Target, a PqqD family protein from an unclassified Sphingobacterium (possibly one domain of it): MKIRSELTLRKIGDDYLIVEPDQGMVDFSRVFSLNHTAAYLFTQLQGKEFEMESAQMLLKERYGITEDVADRDSKTIIGLFRKENLLYP

Starting binder, an antibody Fv: VH: QVQLVQSGAEVKKPGSSVKVSCKASGGFYFDDYIGWVRQAPGQGLEWVGSVEFEYGQTNYARKFQGRVTITADKSSNIAYMELTSLRFEDTAVYYCARLVFRGPVYEYTHDHAELNVWGQGTTVTVSS VL: QSALTQPPSASGSPGQSVTISCTGTYNDVGDYDFVSWYQQHAGKVPKLMIFEDDRRMSGVPDRFSGSKSGNTASLTVSGLQAEDEADYYCSSDGGKRTVLVFGGGTKLTVL

The site is largely helical. It takes in His36 and Thr37, the stretch from Arg62 to Ile65, and Val69, Arg72, Asp73 and Ile77, with the strand residues Lys11 and Tyr16 also contributing. The antibody meets it mainly through CDR-H1, CDR-H3 and CDR-L2.

Heavy- and light-chain residues carry the prefixes H: and L:, and unprefixed residues belong to the target. Numbering runs sequentially along each chain and follows no antibody scheme. All structures here, and all verdicts on binding, are computed rather than measured. Each step tests a mutation on the reference, the best design up to that point.

## Step 1: L:F51W

What happens when the framework residue L:Phe51 becomes a larger tryptophan? The design ranks worse, and the starting Fv stays the reference.

Both rings rest against Ile65 and Val69, so the extra bulk finds no new partner. Elsewhere, H:Asp31 gives up Lys11 and Tyr16 and forms a salt bridge with Arg62. The larger ring may shift how the antibody sits, though the local contacts do not explain the drop.

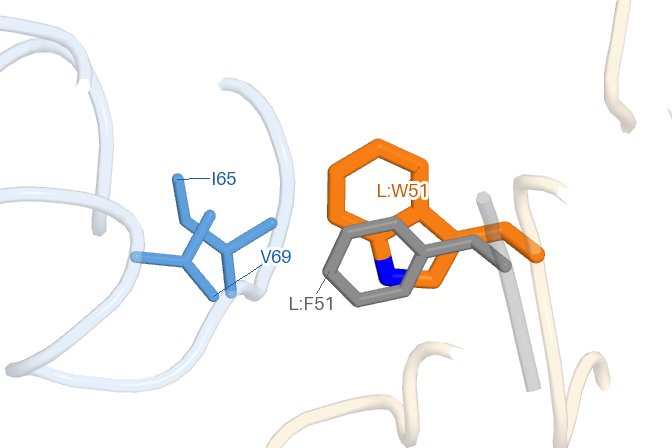
L:F51W beside Ile65 and Val69, with the old side chain in gray, the new one in orange and target residues in blue. In every panel, a dashed line is a polar contact in that particular model; the text goes by what most predictions agree on, which may be fewer bonds.

## Step 2: L:R55F

How does phenylalanine fare in place of L:Arg55 in CDR-L2? The ranking is about the same, and the mutation is not kept.

The arginine leans on Val69 but brings its positive charge close to Arg72. Phenylalanine keeps the Val69 contact and removes that pairing of like charges. Since nothing is gained overall, the repulsion probably costs little.

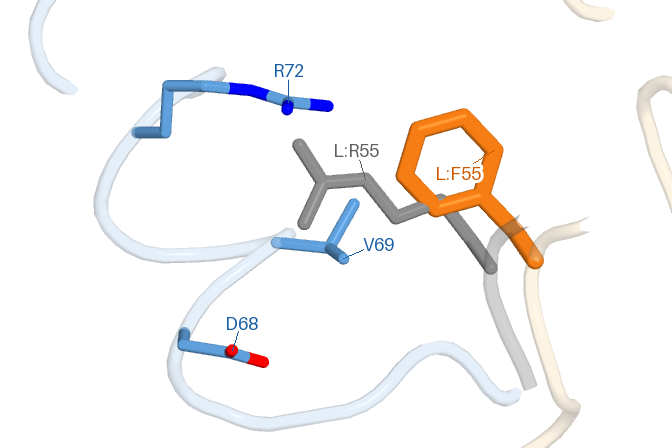
L:R55F with Asp68, Val69 and Arg72.

## Step 3: H:D111E

Does lengthening H:Asp111 in CDR-H3 to glutamate matter? The prediction comes out level, so aspartate stays.

Aspartate lies against Asn35 and His36 and hydrogen-bonds to the His36 backbone. Glutamate does the same and adds bonds to the Thr37 backbone and the His36 side chain, while H:Asp31 loses its own bond to His36. Either acid seems to suit this spot, and extra hydrogen bonds need not mean a better design.

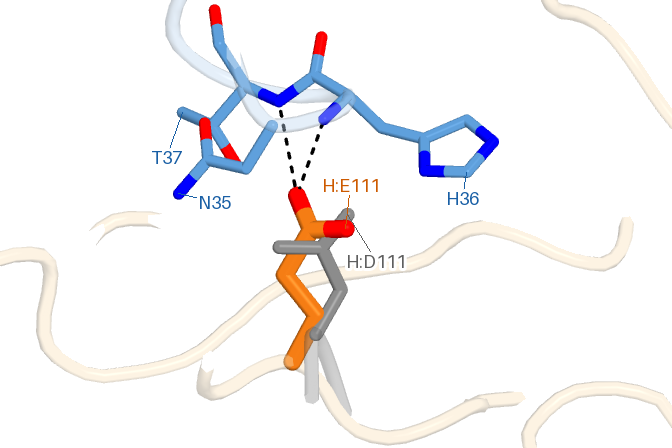
H:D111E with Asn35, His36 and Thr37.

## Step 4: H:V105G

What if H:Val105 in CDR-H3 is cut back to glycine? The design ranks better and becomes the reference, carrying H:V105G forward.

Valine sits against Ile77, whereas glycine only grazes Asn35, Thr76 and Ile77. Losing a hydrophobic contact would not by itself explain a gain. The branched side chain may crowd the loop against the helix, or glycine may permit a backbone shape that fits more comfortably.

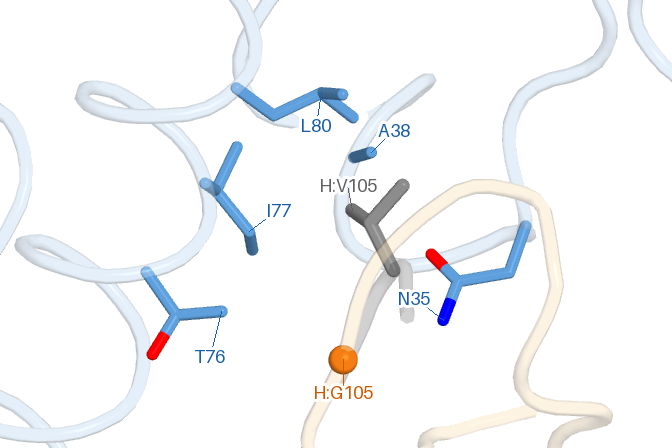
H:V105G with Asn35, Ala38, Thr76, Ile77 and Leu80.

## Step 5: L:F51L

Can leucine stand in for L:Phe51? This version comes out behind in the prediction and is dropped.

The phenyl ring covers Ile65 and Val69, but leucine just brushes Ile65. H:Arg102 picks up a contact with Ile65, while H:Phe30 loses its contacts with Ala39, Tyr40 and Arg62. Leucine is hydrophobic too, so the likely problem is that it lacks the reach and flat face to cover this patch.

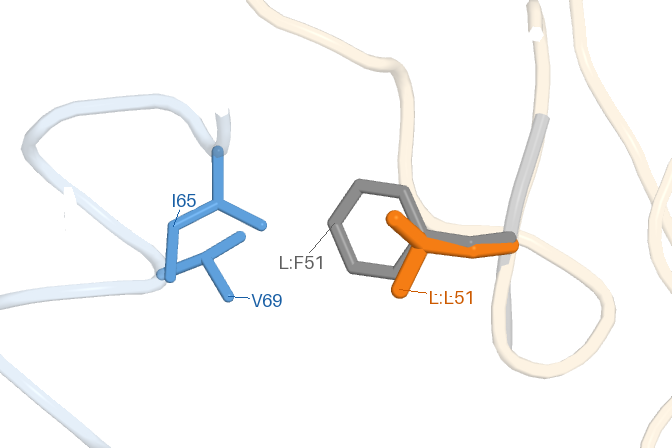
L:F51L with Ile65 and Val69.

## Step 6: H:D111H

What does histidine do at H:Asp111? By the model, the antibody is less likely to bind, and the reference is unchanged.

Aspartate touches His36 and hydrogen-bonds to its backbone, while histidine makes no lasting contact with the target. A new backbone bond from H:Gly105 to Asn35 does not make up the difference. Together with step 3, this suggests a preference for a carboxylate, which is well suited to accepting backbone hydrogen bonds near the start of a helix.

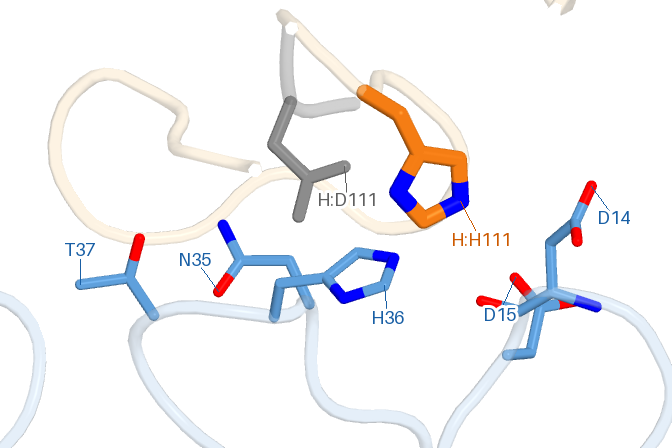
H:D111H with Asp14, Asp15, Asn35, His36 and Thr37.

## Step 7: H:R98W

How does the design respond when H:Arg98, at the base of CDR-H3, becomes tryptophan? It ranks worse, so arginine is retained.

Despite their like charges, H:Arg98 hydrogen-bonds to the backbone of Arg62. Tryptophan replaces that bond with simple packing against Arg62. H:Tyr33 and H:Asn116 gain hydrogen bonds, but H:Phe30 comes away from Leu9, Tyr16 and Ala39. The backbone bond may be worth more than relief from repulsion, or the bulky ring may displace CDR-H1.

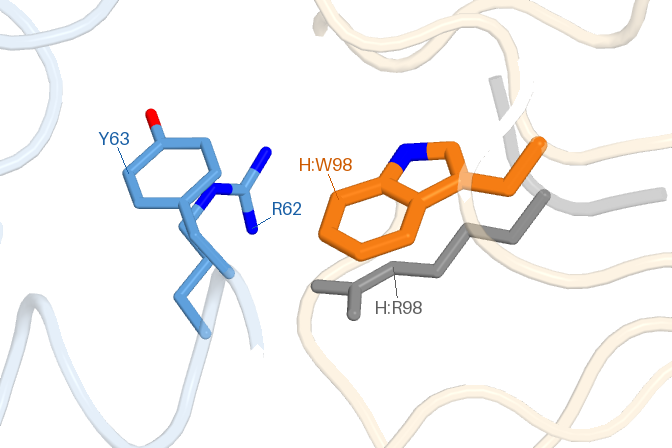
H:R98W with Arg62 and Tyr63.

## Step 8: H:P104G

What comes of putting a glycine at H:Pro104, next to H:Gly105? The design falls behind the reference in the prediction, and proline stays.

Proline only skims Arg72, Asp73 and Thr76, and glycine skims just Asp73. Elsewhere, H:Tyr29 meets Tyr40 and H:Phe30 loses its backbone bond to Arg62. With so little direct contact at stake, proline's value probably lies in its stiffness: the mutation leaves three consecutive glycines, a flexible run that should be costly to order on binding.

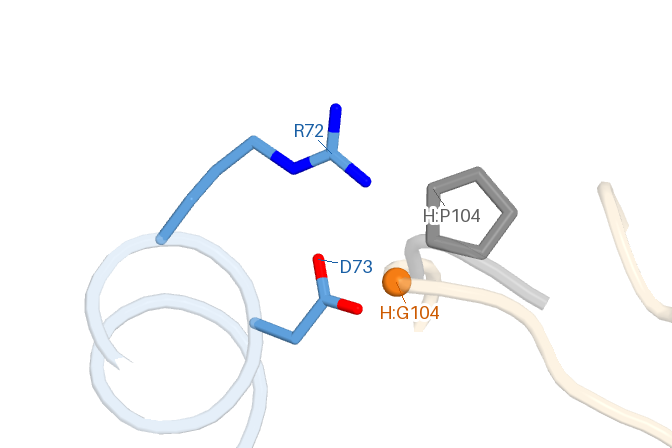
H:P104G with Arg72 and Asp73.

## Step 9: L:F51Y

What is the effect of adding a hydroxyl to L:Phe51, making it tyrosine? The design ranks far worse and is set aside.

Tyrosine keeps Ile65 but loses Val69, and its hydroxyl finds no hydrogen bond on the target. H:Phe30 again loses its bond to Arg62, and new contacts from H:Tyr29, H:Arg102 and H:Tyr108 do not compensate. A polar tip may be unwelcome on this nonpolar patch, although the contacts alone do not account for so large a drop. With tryptophan and leucine also behind, both shape and polarity appear to matter.

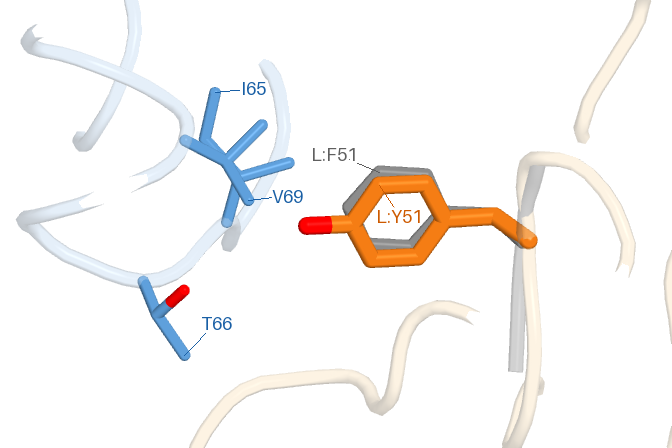
L:F51Y with Ile65, Thr66 and Val69.

## Step 10: H:V100L

Does replacing H:Val100 in CDR-H3 with leucine make a difference? The two rank about equally, and valine remains.

Valine nestles against Tyr63, and the longer leucine reaches Arg62 as well. H:Gln57 also gains a hydrogen bond to Asp14, and H:Gly105 one to Asn35. Covering Tyr63 may be all this position needs to do, and either aliphatic side chain manages it.

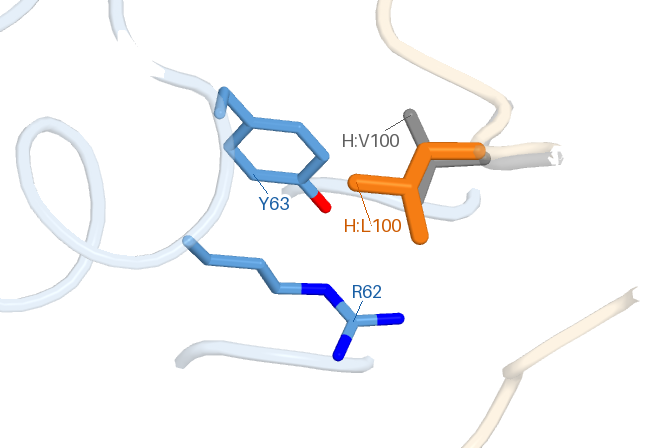
H:V100L with Arg62 and Tyr63.

## Step 11: H:R102Y

What happens when H:Arg102 in CDR-H3 becomes tyrosine? The design comes out ahead in the prediction and is the new reference, with H:R102Y joining H:V105G.

Arginine touches Tyr63 and forms a salt bridge with Asp73, but it also lies near the positive Arg72. Tyrosine fits among Thr37, Tyr63, Ile65 and Asp73, and hydrogen-bonds to Asp73. The gain plausibly comes from filling a partly hydrophobic hollow while still giving the acid a partner and removing a like charge.

The surroundings adjust too. H:Phe101 gains a backbone bond to Thr37 and H:Tyr29 takes over Tyr40 from H:Phe30, which also loses its bond to Arg62. L:Phe51 lets go of Val69, so that loss alone is unlikely to explain steps 5 and 9.

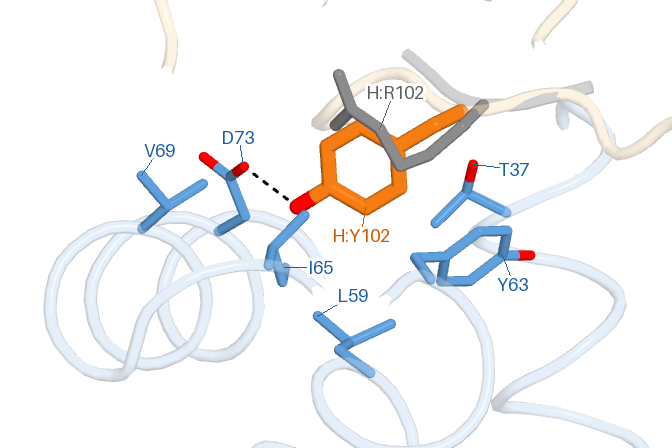
H:R102Y with Thr37, Leu59, Tyr63, Ile65, Val69 and Asp73.

## Step 12: H:Y29F

What if H:Tyr29 in CDR-H1 sheds its hydroxyl to become phenylalanine? The ranking holds roughly steady, and the reference keeps tyrosine.

Tyrosine lies against Tyr40 and Arg62, whereas phenylalanine has no consistent partner. However, H:Phe30 returns to Tyr40, and H:Tyr108 reaches Leu80. The neighbouring rings seem able to cover for each other at Tyr40, which could explain the even result.

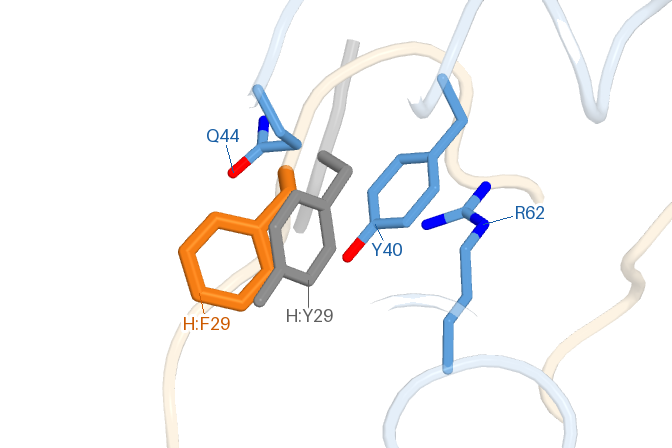
H:Y29F with Tyr40, Gln44 and Arg62.

## Step 13: H:E107S

How does a small, neutral serine compare with H:Glu107 in CDR-H3? It comes out about even in the prediction and is not adopted.

Glutamate touches Ser33 but forms no salt bridge with the target. Serine gives up that contact and only brushes Asn35. Neither the charge nor the Ser33 contact appears to contribute much.

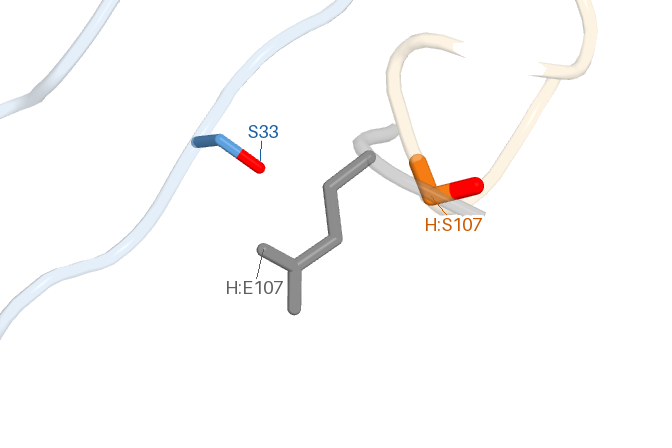
H:E107S with Ser33.

## Step 14: H:F101K

What follows from swapping H:Phe101 in CDR-H3 for lysine? By the model, binding is about as likely as before, so phenylalanine stays.

Both residues lie along His36 and bond to Thr37 through the backbone. Lysine adds a salt bridge to Asp14. Meanwhile H:Asp31 trades Tyr16 for a salt bridge with Arg62, and H:Phe30 meets Tyr40. Lysine's hydrocarbon stem can apparently substitute for the ring, while the new charge pairs may be offset by the loss at Tyr16 or the cost of shedding water.

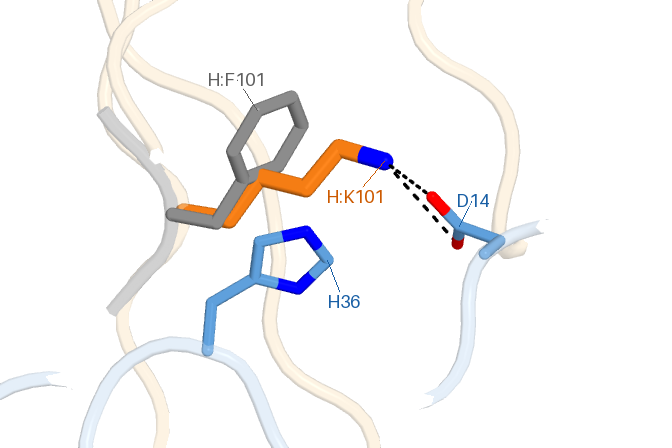
H:F101K with Asp14 and His36.

## Step 15: H:E107D

Does shortening H:Glu107 to aspartate change the picture? The design ranks much like the reference, which stands.

Like serine, aspartate loses Ser33 and makes only glancing contact with Asn35. Similar results for these polar residues suggest that the position is indifferent to length and to negative charge.

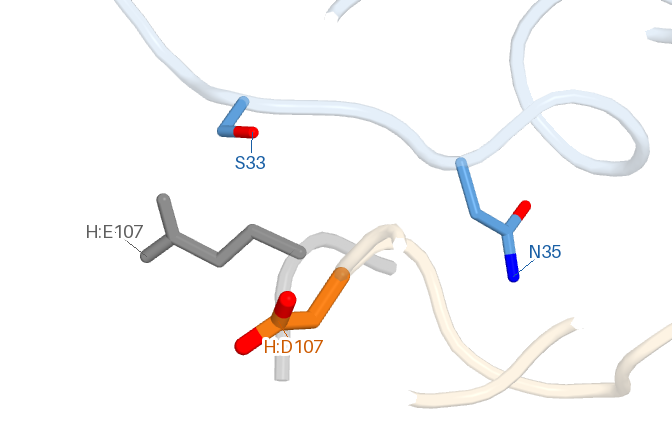
H:E107D with Ser33 and Asn35.

## The resulting design

The best design carries H:V105G and H:R102Y. It ranks far better than the start, and its predicted interface is moderately confident.

Its sequence: VH: QVQLVQSGAEVKKPGSSVKVSCKASGGFYFDDYIGWVRQAPGQGLEWVGSVEFEYGQTNYARKFQGRVTITADKSSNIAYMELTSLRFEDTAVYYCARLVFYGPGYEYTHDHAELNVWGQGTTVTVSS VL: QSALTQPPSASGSPGQSVTISCTGTYNDVGDYDFVSWYQQHAGKVPKLMIFEDDRRMSGVPDRFSGSKSGNTASLTVSGLQAEDEADYYCSSDGGKRTVLVFGGGTKLTVL

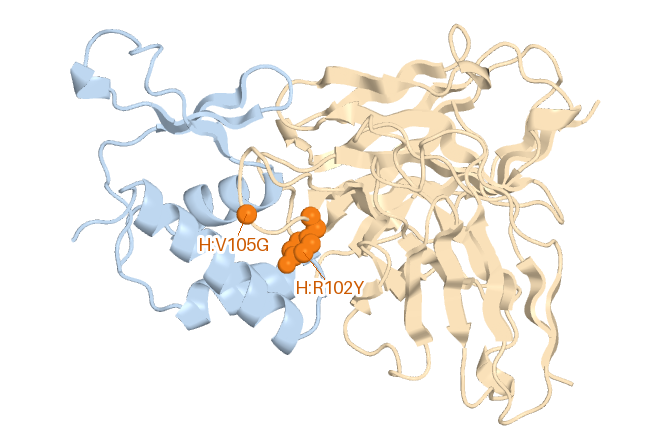
The whole final complex, with the target in pale blue, the binder in pale orange and side chains that differ from the start as orange spheres.

## What this target wants

The predictions favor a CDR-H3 that fits closely between the target's helices. That means tyrosine at H:102, with its ring against Tyr63 and Ile65 and a hydrogen bond to Asp73, followed by the compact run of H:Gly103, a stiff H:Pro104 and H:Gly105. They also favor an acid at H:111 for the His36 backbone, arginine at H:98 for the Arg62 backbone, and phenylalanine at L:51 against Ile65.

CDR-H1 supplies further modelled contacts that were not tested by mutation: H:Phe30 and H:Asp31 at Tyr16, H:Asp32 at Arg62 and H:Tyr33 at Lys11. Positions H:29, H:100, H:101, H:107 and L:55 tolerate the replacements tried, without predicted benefit.

The predictions argue against tryptophan, leucine and especially tyrosine at L:51, and against tryptophan at H:98, histidine at H:111, glycine at H:104 and a return to valine at H:105. At this site they appear to reward fit and loop shape more than simply adding contacts.